# Interface variants of a nanobody against a Rap1a domain protein

The target is the Rap1a immunity protein domain-containing protein from Sphingopyxis.

Target sequence: MSVAAFLARAASVERLGPLALATPQGHRLKSEVIAAGKRYKARIDAQRKAGRKTTSCPPETGTLTPDQWLAHLRSYPAAARRSVSINTAFDALMKKRYPCPA

Starting nanobody, numbered sequentially along the chain: QVQLQESGGGLVQPGGSLRLSCAASGFFFDFTAMYWVRQAPEKGLEWVSTIRPFDDKTYYADSVKGRFTVSRDNAKNTLYLQMNSLKPEDAAQYYCAKNAPKPYGTDLAYRGQGTQVTVSS

Co-folded model of the target and the binder:
Amino acid sequence: MSVAAFLARAASVERLGPLALATPQGHRLKSEVIAAGKRYKARIDAQRKAGRKTTSCPPETGTLTPDQWLAHLRSYPAAARRSVSINTAFDALMKKRYPCPA
Amino acid sequence: QVQLQESGGGLVQPGGSLRLSCAASGFFFDFTAMYWVRQAPEKGLEWVSTIRPFDDKTYYADSVKGRFTVSRDNAKNTLYLQMNSLKPEDAAQYYCAKNAPKPYGTDLAYRGQGTQVTVSS
Repeated sequence: MSVAAFLARAASVERLGPLALATPQGHRLKSEVIAAGKRYKARIDAQRKAGRKTTSCPPETGTLTPDQWLAHLRSYPAAARRSVSINTAFDALMKKRYPCPA
Repeated sequence: QVQLQESGGGLVQPGGSLRLSCAASGFFFDFTAMYWVRQAPEKGLEWVSTIRPFDDKTYYADSVKGRFTVSRDNAKNTLYLQMNSLKPEDAAQYYCAKNAPKPYGTDLAYRGQGTQVTVSS
């Protein structure tokens, strides 16, 4: 799923009102973010298993809200949004928020 | 909005068991380290347990190791604390939190109202 596709579906879910996240459409979007996070974890684990420095270093105290996620996706220029997957966007968010020490 | 609701407290005898629950909403629970802390009268907040996101690795205060078990159900956005072999010194208000207490963090901005555990013969 691209950033553009996610944002379009999120806009449609937001039009359903304050309870929209409890709908099947809202749950499907949550599931896409959870899947992206699981793929990120798998990439980090593979880097560690290969003996490489990880691309980001998330702390135990980290948290992510829907508003923080959407703000990150909206930071992409509109022209780029169709070319960036939510998997790539999640990785980029983790690098930005949780860089590893040099 | 971040919400945390603790439940499952009550009165038990020494050696008894309780299971606490914490219902969470307003954040991606699956990605968040979750904490149990407690507060007894005339004492500050005490860290009890931590569960990490993704791999669910668990950590315990020395005072509860081997007696308490933290777990989570990501499908239900719920954190649990199984408390066995309860002692009078375990009596406290128990809170779940999504930010670490000291020494692991600096902010307890998000915790619930708590649930009371009383241990008496």

All structures and effects reported here come from computational prediction of the interface, not from measurement.

## CDR1 and CDR2 of the starting nanobody

The first variant, A33Y+F54D, comes out behind the starting design in the prediction. It enlarges a small CDR1 side chain and exchanges a CDR2 aromatic ring for a charge. Neither design can be placed reliably on the target, so contacts cannot explain the loss or assign it to either replacement.

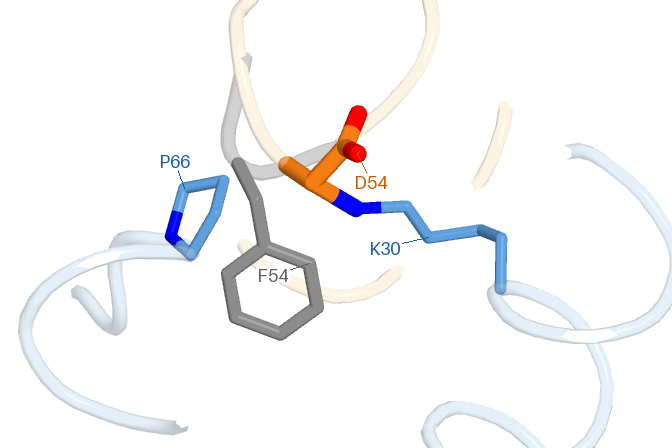
F54D near target K30 and P66, with the old binder laid onto the new pose, the old side chain gray, the new one orange and target residues blue. Dashes in these pictures mark polar contacts in a single prediction; the text counts only contacts that most of the models share.

Y59F, which removes a hydroxyl from CDR2, is predicted to be harmless. The binding arrangement remains uncertain, and the starting design stays the current lead.

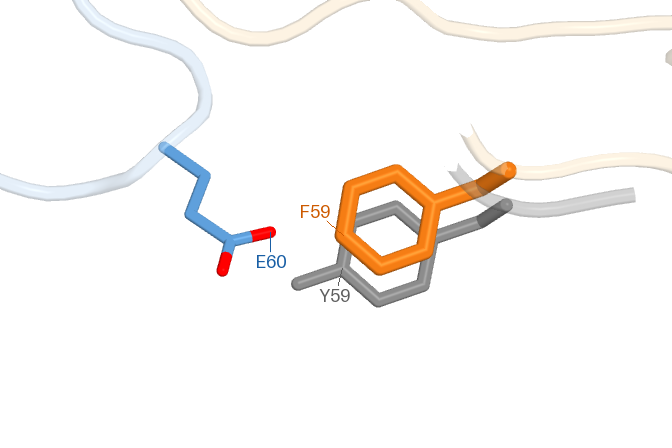
Y59F beside target E60.

With D30W+Y35L in CDR1, the modelled interaction gets weaker. Both replacements make the loop more hydrophobic, but without a dependable model of the complex the cause remains open.

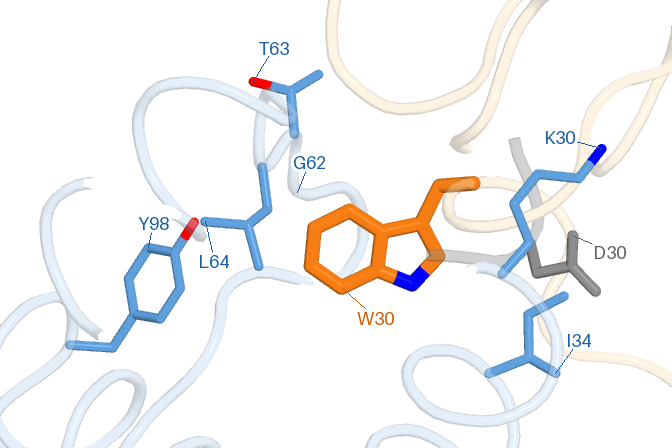
D30W with target K30, I34, G62, T63, L64 and Y98.

## CDR3 and the CDR1 contact at position 30

P101D in CDR3 is predicted to be helpful and is carried forward. The nanobody now settles into a defined position, with the backbone of its D101 hydrogen bonded to target Q68. Exchanging a rigid proline for a small polar residue may let the loop adopt a more suitable shape.

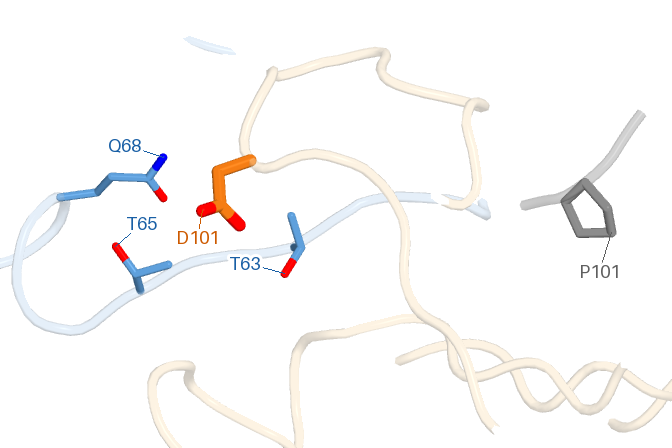
P101D near target T63, T65 and Q68, with the old binder laid onto the new pose.

D30T leaves predicted binding about the same and is not retained. Binder D30 rests against target I34, whereas threonine only grazes it. Elsewhere, binder P53 gains contact with target G62 while binder K98 loses contact with target T63, so the changes may offset each other.

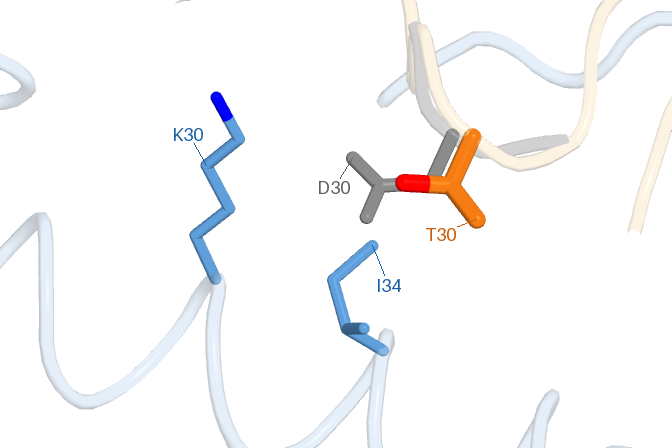
D30T beside target K30 and I34.

A100G is predicted to boost binding greatly, and this variant becomes the current lead. Alanine and glycine both make only glancing contact with target T63, so direct contacts do not explain the gain. Glycine may allow CDR3 a backbone conformation that alanine disfavors.

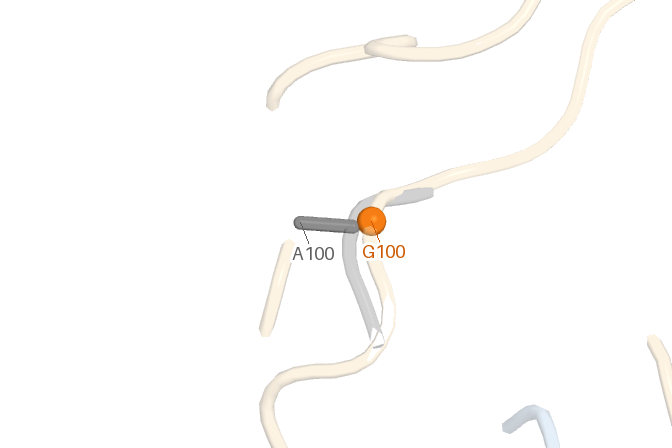
A100G, with no target residue close enough to be drawn.

D101F comes out far behind in the prediction. In the current lead, the backbone of D101 hydrogen bonds to target Q68 and R97. Phenylalanine finds no lasting contact, and binder P103 and Y104 both lose their packing against target Y98. Since aspartate outperforms both proline and phenylalanine, its small polar side chain may help position the loop.

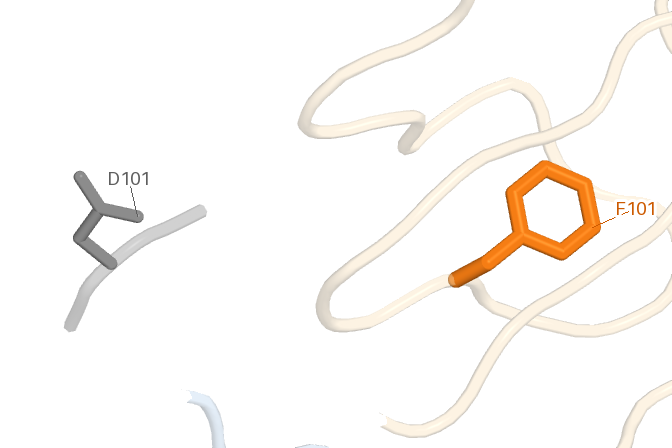
D101F, with the old binder laid onto the new pose and no target residue near enough to show.

## Aromatic side chains of CDR1 and CDR3

With F28W+Y104G, the modelled interaction gets much weaker. In the current lead, binder F28 lies against target V33, L64, T65, P66 and W69 and shares a backbone hydrogen bond with L64, while binder Y104 meets target P59 and Y98. The variant has no reliable placement. Crowding at one site and loss of a ring at the other could each contribute.

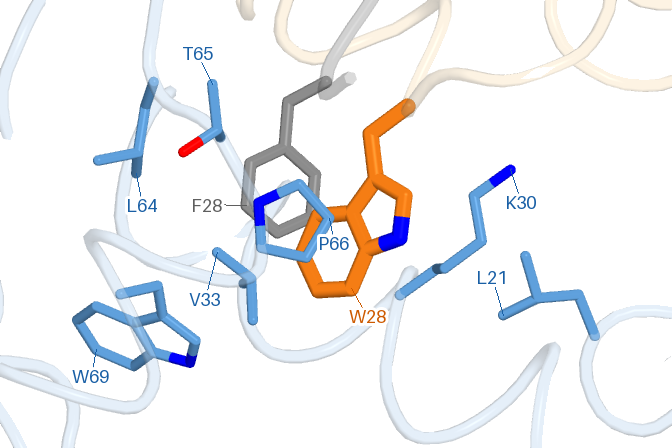
F28W among target L21, K30, V33, L64, T65, P66 and W69.

Y104G+G105S is predicted to diminish binding. The tyrosine's packing against target P59 and Y98 dwindles to a faint contact with Y98, and serine at binder position 105 skims target T61 just as glycine does. A new hydrogen bond from binder N99 to target T61 does not compensate. The missing ring is a plausible cause, although neither replacement is tested alone.

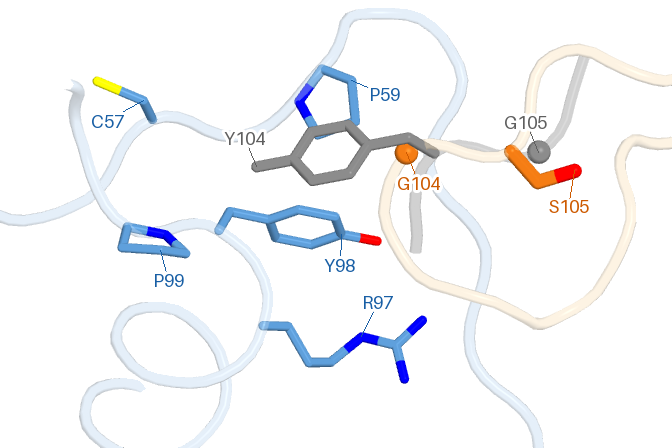
Y104G+G105S with target C57, P59, R97, Y98 and P99.

F28P is predicted to be very harmful. The complex no longer takes a well-defined form. Proline removes the aromatic ring from the largely hydrophobic patch around target V33, P66 and W69, and its constrained backbone may also disturb the hydrogen bond to target L64.

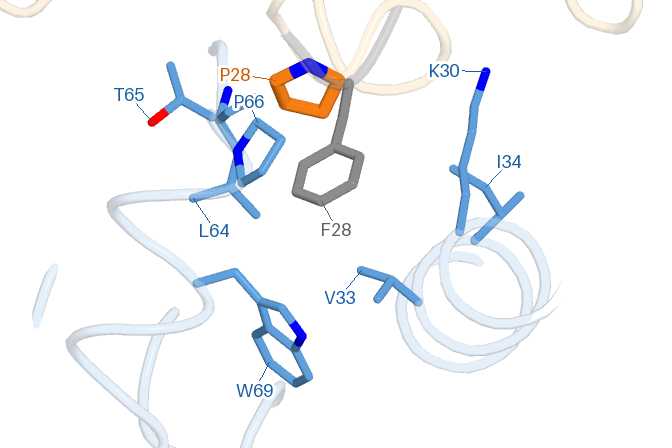
F28P laid onto the earlier design's pose, with target residues including V33, L64, P66 and W69.

## Around target K41 and the E60 to T63 loop

Y35R+P53E comes out ahead in the prediction, and both replacements join P101D and A100G in the current lead. Binder Y35 and P53 only brush target T61 and E60, respectively. In their place, R35 in CDR1 hydrogen bonds to target T61, while E53 in CDR2 fits against target K41, T61 and G62, forming a salt bridge with K41 and a hydrogen bond to the G62 backbone. Long polar side chains appear to suit this surface, though this variant cannot divide the credit.

The nanobody also shifts. Its F28 leaves target V33 and L64 for L21, giving up the backbone hydrogen bond, and its D30 gains a salt bridge with target K30.

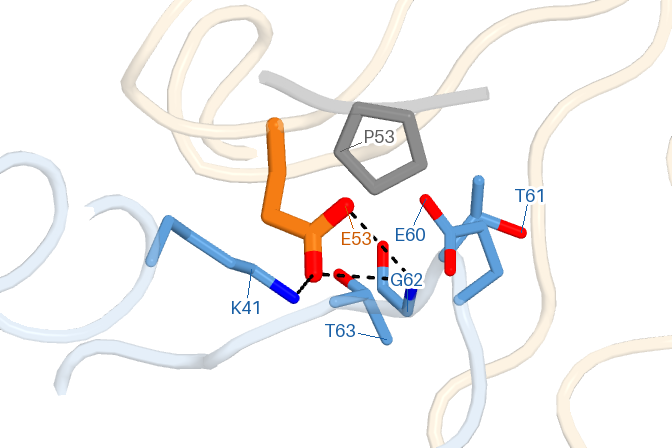
P53E with target K41, E60, T61, G62 and T63.

K102R in CDR3 is predicted to be harmless but offers no advantage, so lysine stays. Neither side chain engages the target consistently, and the positive charge is conserved.

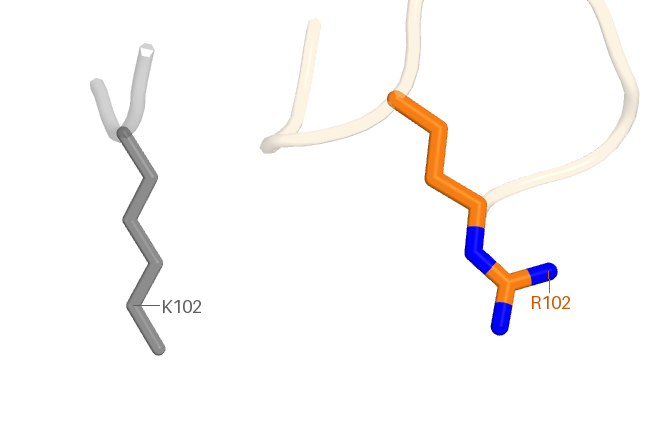
K102R, with the old binder laid onto the new pose and no target residue within drawing range.

E53P+K102R is predicted to diminish binding sharply. Proline gives up the bonds to target K41 and G62 and scarcely reaches E60, while binder R102 only grazes target T63 and R97. Binder A33 also loses its backbone hydrogen bond with target G62, and binder R52 its salt bridge with target D45, although some contacts form elsewhere. Because K102R alone is neutral, E53P is the likely cause, and retaining R35 does not prevent the loss.

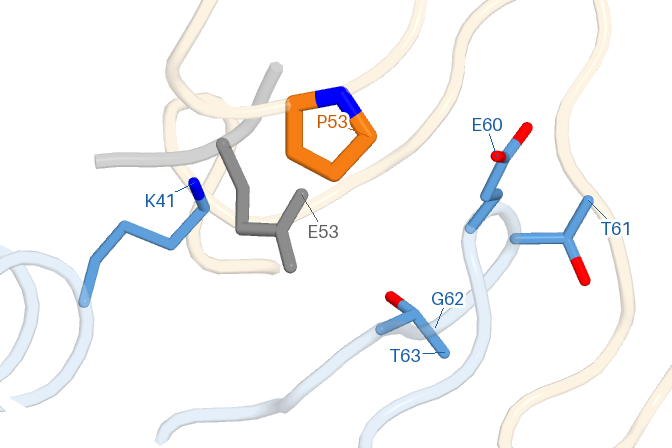
E53P near target K41 and E60 through T63.

Y59K+K102R comes out about level in the prediction and is not kept. Binder Y59 lies against target E60 and hydrogen bonds to it; lysine substitutes a salt bridge, apparently a comparable way to meet that carboxylate. Binder R102 makes only marginal contact with target R97. Nearby, binder R52 loses its salt bridge to target E60, and target T63 exchanges a hydrogen bond with binder T32 for bonds with binder N99 and G100.

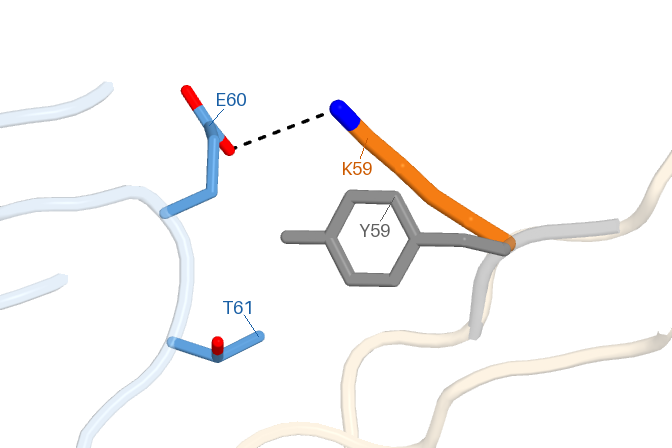
Y59K beside target E60 and T61.

With E53P+Y59K, the modelled interaction gets far weaker. Both new residues make only slight contact with target E60, and the glutamate's bonds to target K41 and G62 disappear. The nanobody shifts, returning its F28 to target V33 and L64, while its D30 and F31 lose their packing against target K30. Since Y59K is tolerated in the preceding variant, the evidence again points to the loss of E53.

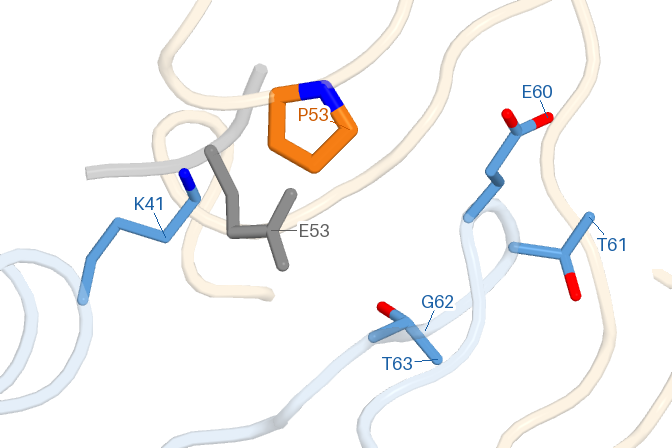
E53P alongside target K41, E60, T61, G62 and T63.

A33H in CDR1 is predicted to be strongly harmful. Binder A33 sits against target T61 and shares a backbone hydrogen bond with target G62, whereas the histidine variant cannot be placed with confidence. So close an approach of the backbones probably leaves little room for a ring, a reading consistent with the earlier result for A33Y+F54D.

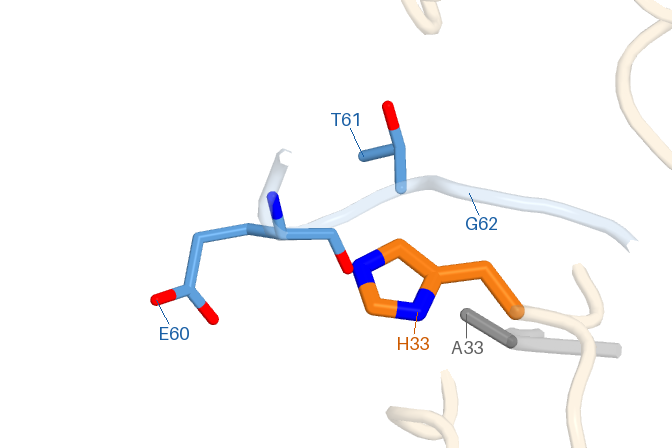
A33H with target E60, T61 and G62.

## The complete interface

The best design overall carries Y35R+P53E+A100G+P101D. It comes out far ahead of the start in the prediction, and its interface is modelled with confidence.

Final sequence: QVQLQESGGGLVQPGGSLRLSCAASGFFFDFTAMRWVRQAPEKGLEWVSTIREFDDKTYYADSVKGRFTVSRDNAKNTLYLQMNSLKPEDAAQYYCAKNGDKPYGTDLAYRGQGTQVTVSS

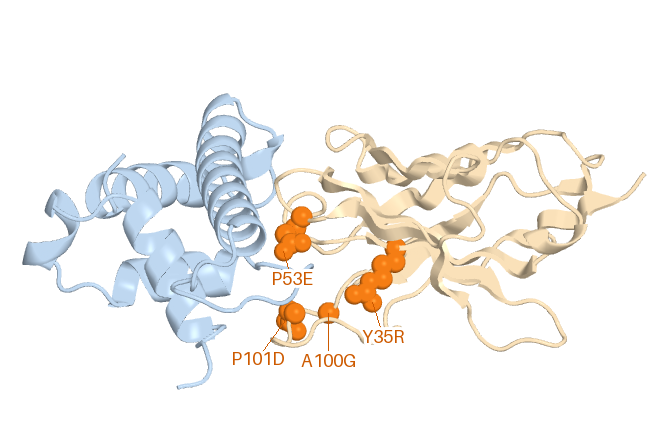
The whole final complex, with the target pale blue, the binder pale orange and side chains that differ from the start shown as orange spheres.

The predictions favor a binder that follows the target's E60 to L64 loop closely. Binder F31 and A33 pair their backbones with target L64 and G62, respectively, while binder T32 and R35 hydrogen bond to target T63 and T61. Charged and polar CDR2 residues flank this contact. Glutamate at binder position 53, facing target K41, is the best supported of these. Binder R52 and K57 form salt bridges with target D45 and E60, and position 59 accepts tyrosine or lysine opposite target E60.

Aromatic side chains supply the hydrophobic contacts in the model: binder F28 against target L21 and P66, binder F31 against target V33, I34 and L64, and binder F54 against target I34, L64 and F90. The roles of F31 and F54 are inferred from the structure, as neither is replaced alone. In CDR3, the predictions favor glycine at 100 and aspartate at 101, probably for loop shape, since neither is a principal contact in the final complex. They also favor keeping Y104 and G105, while position 102 tolerates lysine or arginine. They disfavor proline at binder positions 28, 53 and 101, and bulky rings at 33 and 101.